# Reading a nanobody interface on a Nocardia lipoprotein, swap by swap

The starting design is a nanobody (VHH) modelled against an LppP/LprE family lipoprotein from an unclassified Nocardia.

Target, possibly a single domain: MTTNPAPVGSGHGLCFDLNSGLANSAIKSLAPTTNGGWNNPFASNDPISAGCDGVLSWMTVESGNIHPYIHILFFTNGTYLGTATSNPYPYTEITGKTTNTVTAQYKWTKANDALCCPSGGPSNVTFTLSGGKVVAKGQFPPSN

Starting binder: EVQLVESGGGLVQAGGSLRLSCVASGIIFSYKRMAWYRQPPGNERDWVATIRDGQSNYADSVKGRFTVSRDNAKNTLYLQMNSLEPEDTATYYCWDHFNDIWGQGTLVTVSS

Predicted complex (target, then binder):
Amino acid sequence: MTTNPAPVGSGHGLCFDLNSGLANSAIKSLAPTTNGGWNNPFASNDPISAGCDGVLSWMTVESGNIHPYIHILFFTNGTYLGTATSNPYPYTEITGKTTNTVTAQYKWTKANDALCCPSGGPSNVTFTLSGGKVVAKGQFPPSN
Amino acid sequence: EVQLVESGGGLVQAGGSLRLSCVASGIIFSYKRMAWYRQPPGNERDWVATIRDGQSNYADSVKGRFTVSRDNAKNTLYLQMNSLEPEDTATYYCWDHFNDIWGQGTLVTVSS
């Protein structure tokens, strides 16, 4: 077998394994939800065989039943890098990635919108791994 | 605008199987989360399964019995339901998470 050690948090051929202790620890660090905890994880699937150096891995988790609130969590090479935003948002989707970037879209409700029908956005945000940190470019949902 | 139409529901005996389909009128990209929910008679809609890019998650009550899949060439989401129990009786809906679009539902009745 190869002499290169697998990164912490890797598994099943992936640079980041959502079933890993690293993933579990990151989820436990999130602020508690009022309902049902953080569930329904999805994650990036970059293969170990292509190398894990410089890879920006992501995981999403959600809370709630309908219109769930979503956190995006980032990782690189065994290190948890934090969430995309301090607060989770609904209407959030990961739309793609390159090795060191992840793209997401956000929508949001405006005053007088029906819950089904957010008129804010879509806004594209690009997250880039740079200098061991995640740098965001784009507009997040407004605070108020 | 995407529209979603479920089909494949019906009456089935306990222990039986059904495959539900959800046909989309527009292209649904593989990175979009698509889900199945169900609404038992007189109850709220409950989550059943979600699929994104070949990854899928299931509610505990259906794990091992239900399988969600998608055929991107046909713009179709499937729910294979095996070992059906009377508690699985519900109207089943598919859901496009990001666009917040639901189908009209297809009724599954499981008799004992």

Numbering runs sequentially along each chain, without an antibody scheme. All structures are modelled, and every binding verdict is a prediction drawn from them, not a measurement.

CDR1 reaches the target's acidic E62 and E93, CDR2 covers the target loop from N40 to A43, and CDR3 spans target H67 to K107. Framework residues also lean on target N65 and I66. Each mutant is built on the parent sequence, meaning the best design so far.

## The acidic patch and the F42 loop

The first mutant is Y31L/R33Y/N99D. Binder Y31 rests on target T95, R33 forms salt bridges with target E62 and E93, and N99 hydrogen-bonds to target K107. Predicted affinity drops sharply, and the model finds no reliable pose. Removing a positive charge and adding a negative one probably suits this acidic surface poorly, though the swaps can't be separated.

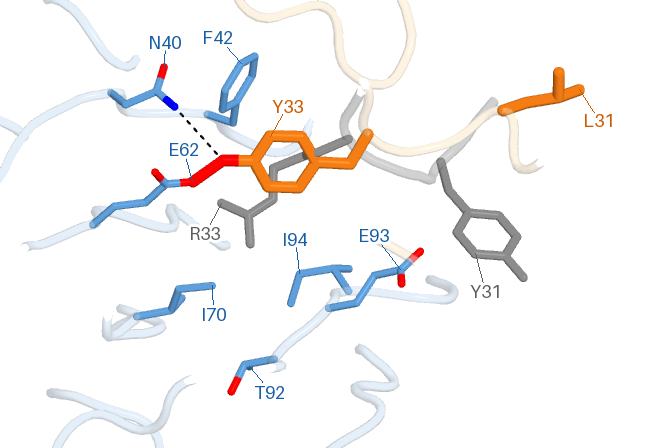
R33Y and Y31L near target E62, E93 and I94, with old side chains gray, new ones orange and target residues blue. In every panel, a dashed line is a polar contact in that particular model; only those that persist from model to model count as bonds in the text.

In K32L/R33H, binder K32 only grazes target E93, while R33 holds those salt bridges. In silico, the pair should lower affinity. L32 makes no lasting contact, and H33 hydrogen-bonds to E93 without reaching target E62. Binder H97 picks up E62, but a short, mostly neutral histidine is probably a poor substitute for arginine's charge.

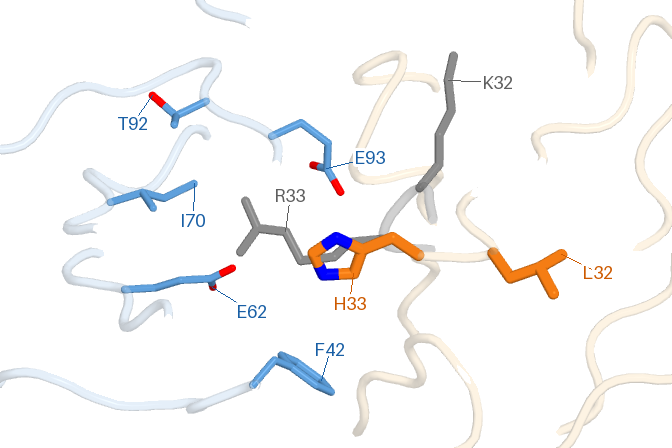
R33H and K32L with target F42, E62 and E93.

Next is I51Q/R52I. Binder I51 brushes target F42, while R52 lies against target F42 and W58, pairs with E93 and bonds to the I94 backbone. Against the parent sequence, this mutant wins on predicted affinity, so both swaps carry forward. I52 keeps only the F42 contact, and Q51 remains marginal. Binder K32 takes over the E93 salt bridge, which R33 also gives up. Isoleucine plausibly suits the aromatic ring while leaving room for lysine, but neither swap is tested alone.

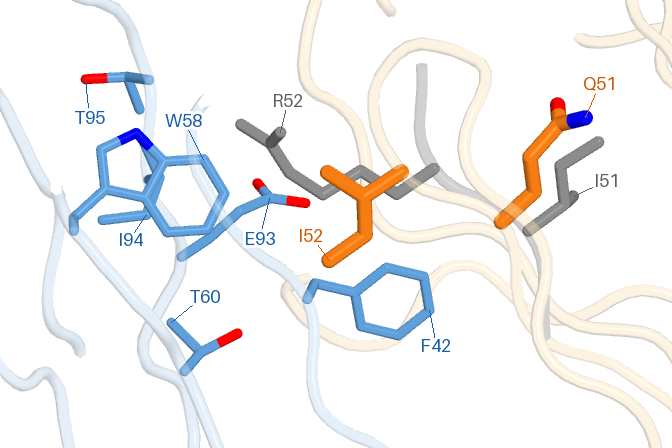
R52I and I51Q with target F42, W58 and E93.

R33M/Q55W/F98K spans all three CDRs. Binder R33 pairs with target E62, Q55 touches target F42 and bonds to the A43 backbone, and F98 nestles among target Y91, Q105, Y106, K107 and P122. The mutant is modelled as a badly compromised binder with no dependable pose. The lost salt bridge, the bulky tryptophan or a lysine beside target K107 could each contribute.

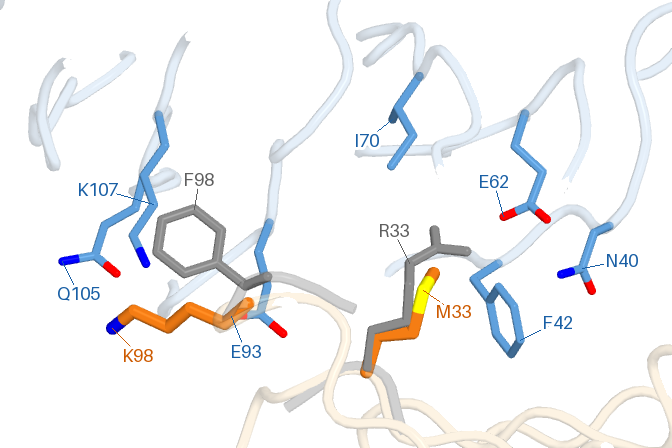
F98K and R33M laid onto the parent's pose, with target E62, E93 and K107.

N57T changes a binder residue that hydrogen-bonds to target N40 and the P41 backbone and touches F42. Following this swap, the binder is expected to bind far more weakly. Threonine still reaches N40 and F42 but loses the P41 bond. Asparagine's longer amide, both donor and acceptor, seems to fit this loop particularly well.

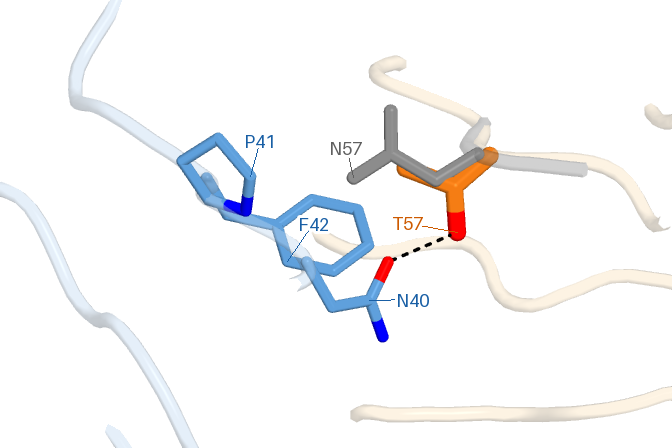
N57T with target N40, P41 and F42.

## The I94 strand and its surroundings

In Y31I/K32R/I52V, binder Y31 lies along target I94, T95 and G96, K32 pairs with target E93, and I52 sits on target F42. Modelled affinity worsens greatly. R32 preserves the salt bridge and V52 still meets F42, but I31 touches only T95. Less surface coverage is a plausible cause, though no single swap can be blamed.

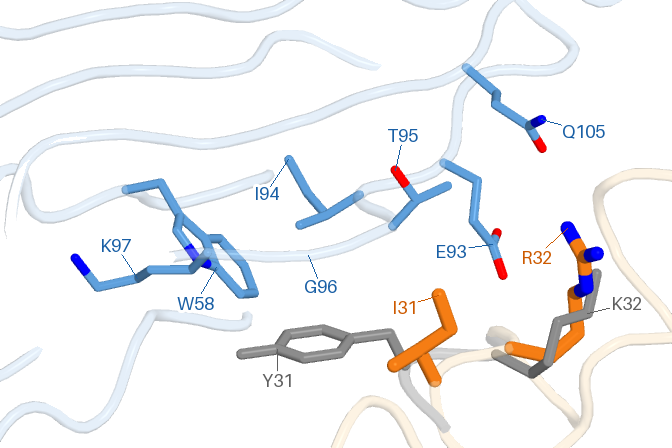
Y31I and K32R with target E93, I94, T95 and G96.

W95L/H97F/F98S reworks CDR3. Binder W95 contacts target I66, H97 lies against target P68, Y91 and T92, and F98 fills the site between target Y91 and K107. In silico, affinity should fall a long way, and no convincing pose emerges. Shrinking two large aromatics probably strips out much of the loop's packing.

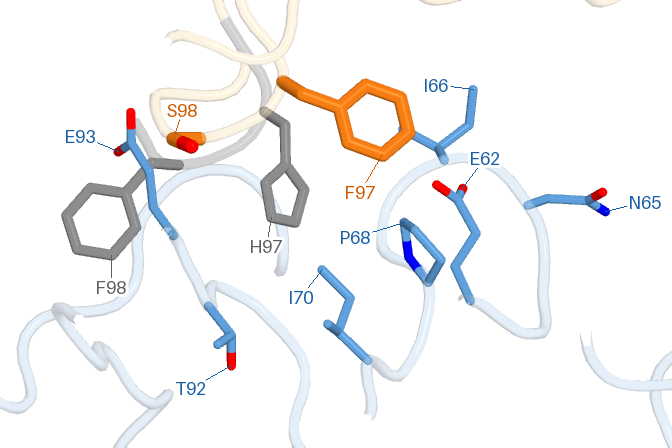
F98S and H97F with target P68, I70, T92 and E93.

K32H/Q55N alters the binder's salt bridge to target E93 and its contacts with target F42 and A43. Against the parent sequence, it loses heavily on predicted affinity, and its placement is uncertain. Both replacements are shorter and histidine is mostly uncharged, so either interaction may fail.

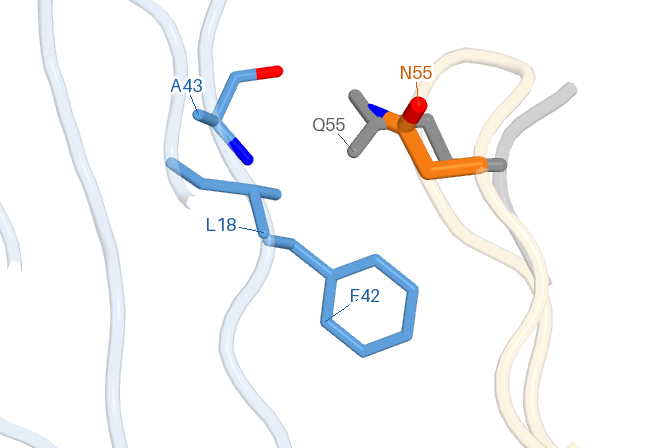
Q55N laid onto the parent's pose, with target L18, F42 and A43.

I52A trims the binder side chain resting on target F42. The model treats this mutant as a much poorer binder. Alanine still touches F42, while binder D53 gains target W58 and binder F98 loses target P122. A methyl group presumably buries too little of the ring, so merely keeping a contact isn't enough.

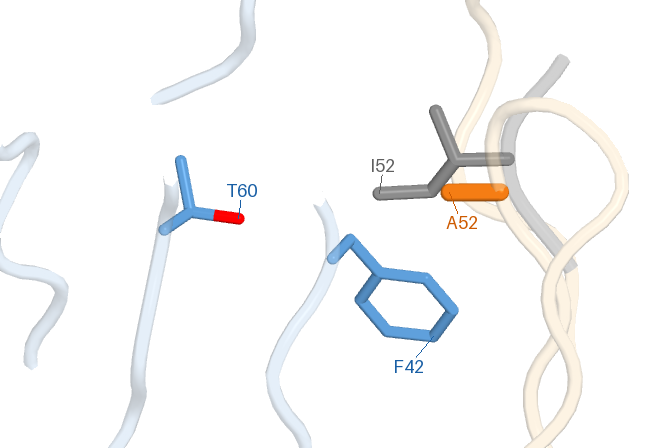
I52A with target F42 and T60.

In D53T/N99Q, binder D53 skims target N45 and N99 hydrogen-bonds to target K107. With these swaps, predicted binding is far weaker. T53 stays peripheral, and Q99 loses the bond. Binder R33, H97 and F98 also shed contacts, suggesting a wider shift, although the contacts don't fully explain so large a drop.

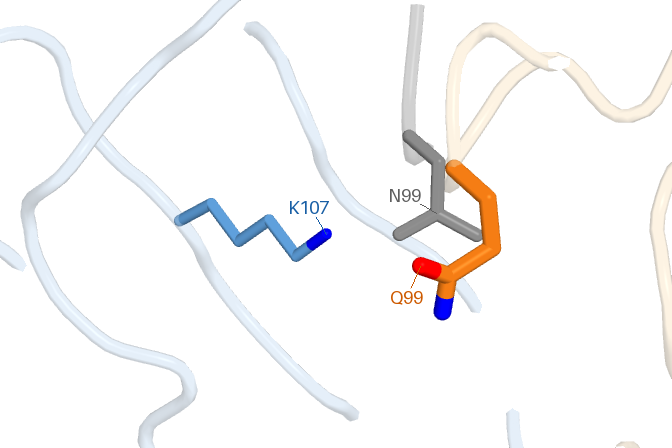
N99Q with target K107.

Y31L/N57Y replaces the binder's ring over target I94 to G96 and its amide at target N40 and P41. Computed affinity is much worse, with no trustworthy pose. Tyrosine probably can't reproduce asparagine's bonding geometry, which fits N57T, and leucine may cover the strand less well.

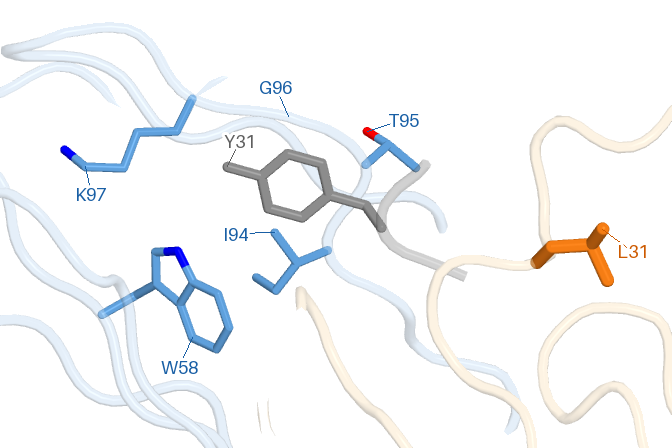
Y31L laid onto the parent's pose, with target I94, T95 and G96.

## Around P68, Y91 and the neighbouring sites

H97Y changes the binder residue lying against target P68, Y91 and T92. In silico, it should raise affinity, and it joins the parent sequence. Tyrosine keeps those contacts, adds target I70, and hydrogen-bonds to the backbone at P68, Y91 and T92. A longer ring with a polar tip seems well matched to a site mixing nonpolar side chains and accessible backbone.

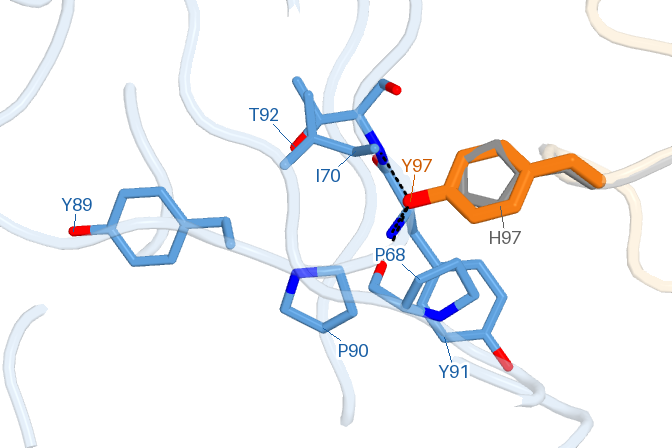
H97Y with target P68, I70, Y91 and T92.

I52G removes the binder side chain covering target F42. Against the parent sequence, it loses by a wide margin on predicted affinity, and the model can't settle on a pose. As with alanine, missing nonpolar bulk is the likely problem, and glycine may also loosen CDR2.

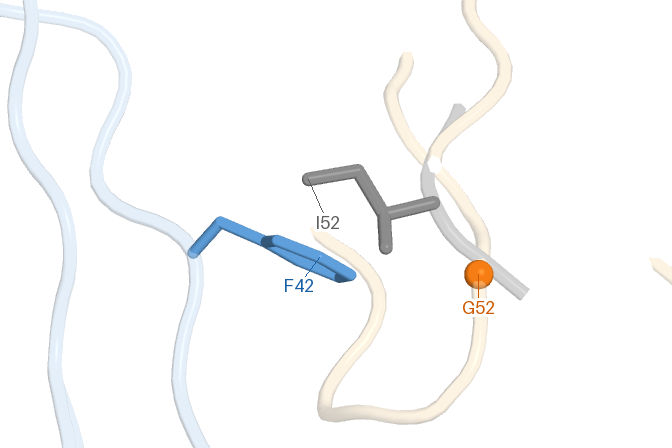
I52G with target F42.

Y31F removes the hydroxyl from a binder ring now touching target W58, I94, T95 and G96. The mutant is predicted to bind about as well as the parent sequence, which stays unchanged. F31 loses W58 but still covers the strand, so the ring appears to matter more than the hydroxyl.

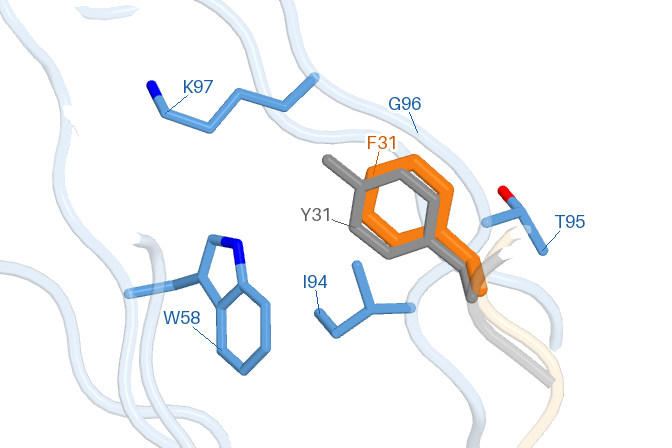
Y31F with target W58, I94, T95 and G96.

F98L changes the binder residue surrounded by target Y91, E93, Q105, Y106, K107 and P122. Following the swap, binding is expected to be weaker. Leucine keeps much of the site and adds target T92, but loses Y106, P122 and a backbone hydrogen bond to K107. Hydrophobicity alone seems insufficient without the ring's reach.

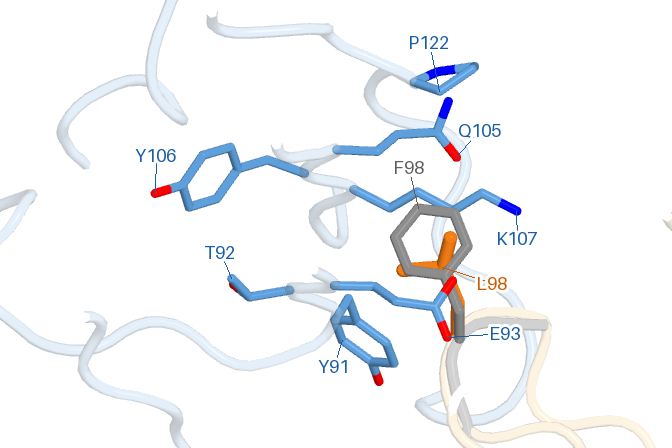
F98L with target Y91, Y106, K107 and P122.

In K32Y/R33E, binder K32 pairs with target E93, while R33 pairs with target E62 and hydrogen-bonds to T60. Predicted affinity worsens severely, and no pose is credible. Both positive charges are gone and a carboxylate faces an acidic patch, so repulsion is a likely contributor.

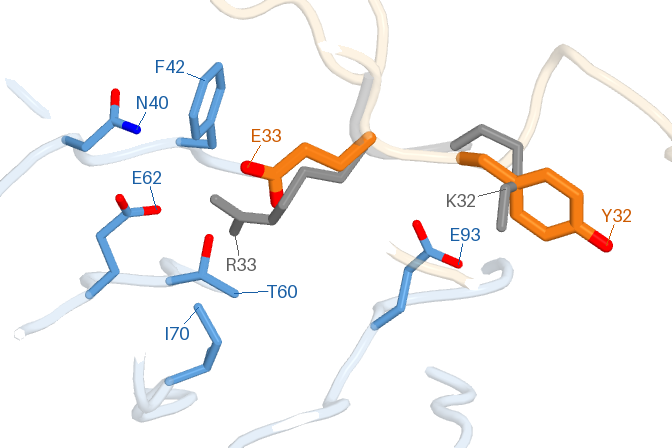
R33E and K32Y laid onto the parent's pose, with target T60, E62 and E93.

F29N/D53G/D100S changes two binder residues with no persistent target contact, plus D100, which hydrogen-bonds to target H67 and touches C116. In silico, affinity should rise, and all three swaps are kept. N29 and G53 remain out of contact, and S100 retains only C116. Binder W95 gains target H67 and a bond to the I66 backbone, and binder Y37 bonds to target N65. Meanwhile, binder Y97 loses target I70 and its backbone bonds to P68 and Y91. Shedding two negative charges or reseating the loops may help, but no swap is isolated.

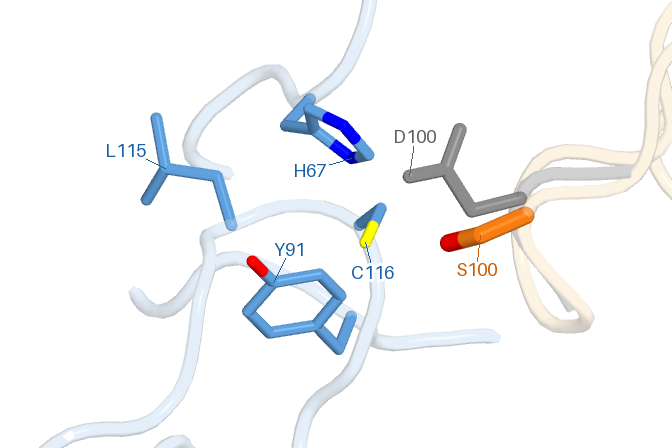
D100S with target H67, Y91, L115 and C116.

## What the target wants

The best design overall carries F29N/I51Q/R52I/D53G/H97Y/D100S. It has a confidently modelled interface and is predicted to bind far better than the starting design.

Final binder: EVQLVESGGGLVQAGGSLRLSCVASGIINSYKRMAWYRQPPGNERDWVATQIGGQSNYADSVKGRFTVSRDNAKNTLYLQMNSLEPEDTATYYCWDYFNSIWGQGTLVTVSS

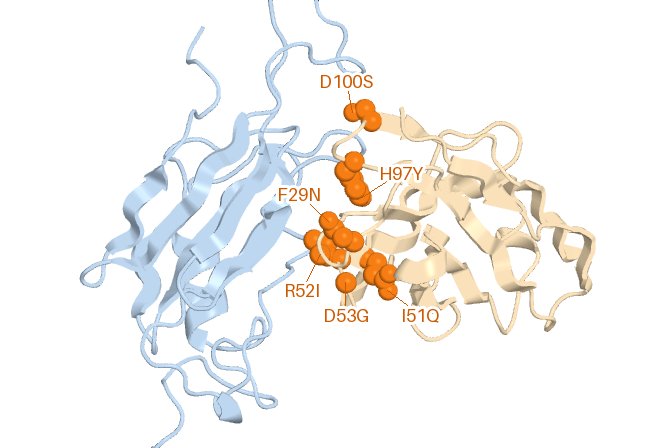
The final complex, with the target pale blue, the binder pale orange and side chains that differ from the start as orange spheres.

The predictions favor positive charge at binder 32 and 33, with lysine facing target E93 and arginine facing E62, although that evidence comes entirely from combined swaps. Around target F42, they favor isoleucine at binder 52 and asparagine at 57, whose amide bonds to target N40 and P41. Binder Q55 and W95 also hold contacts, but neither is tested alone.

Aromatics carry much of the rest: tyrosine or phenylalanine at binder 31 over the target's I94 strand, tyrosine at 97 against target P68, and phenylalanine at 98 between target Y91 and K107.

On these predictions, avoid shrinking binder 52 to alanine or glycine, shortening 57, making 98 aliphatic, or replacing the CDR1 positive charges with neutral or acidic side chains.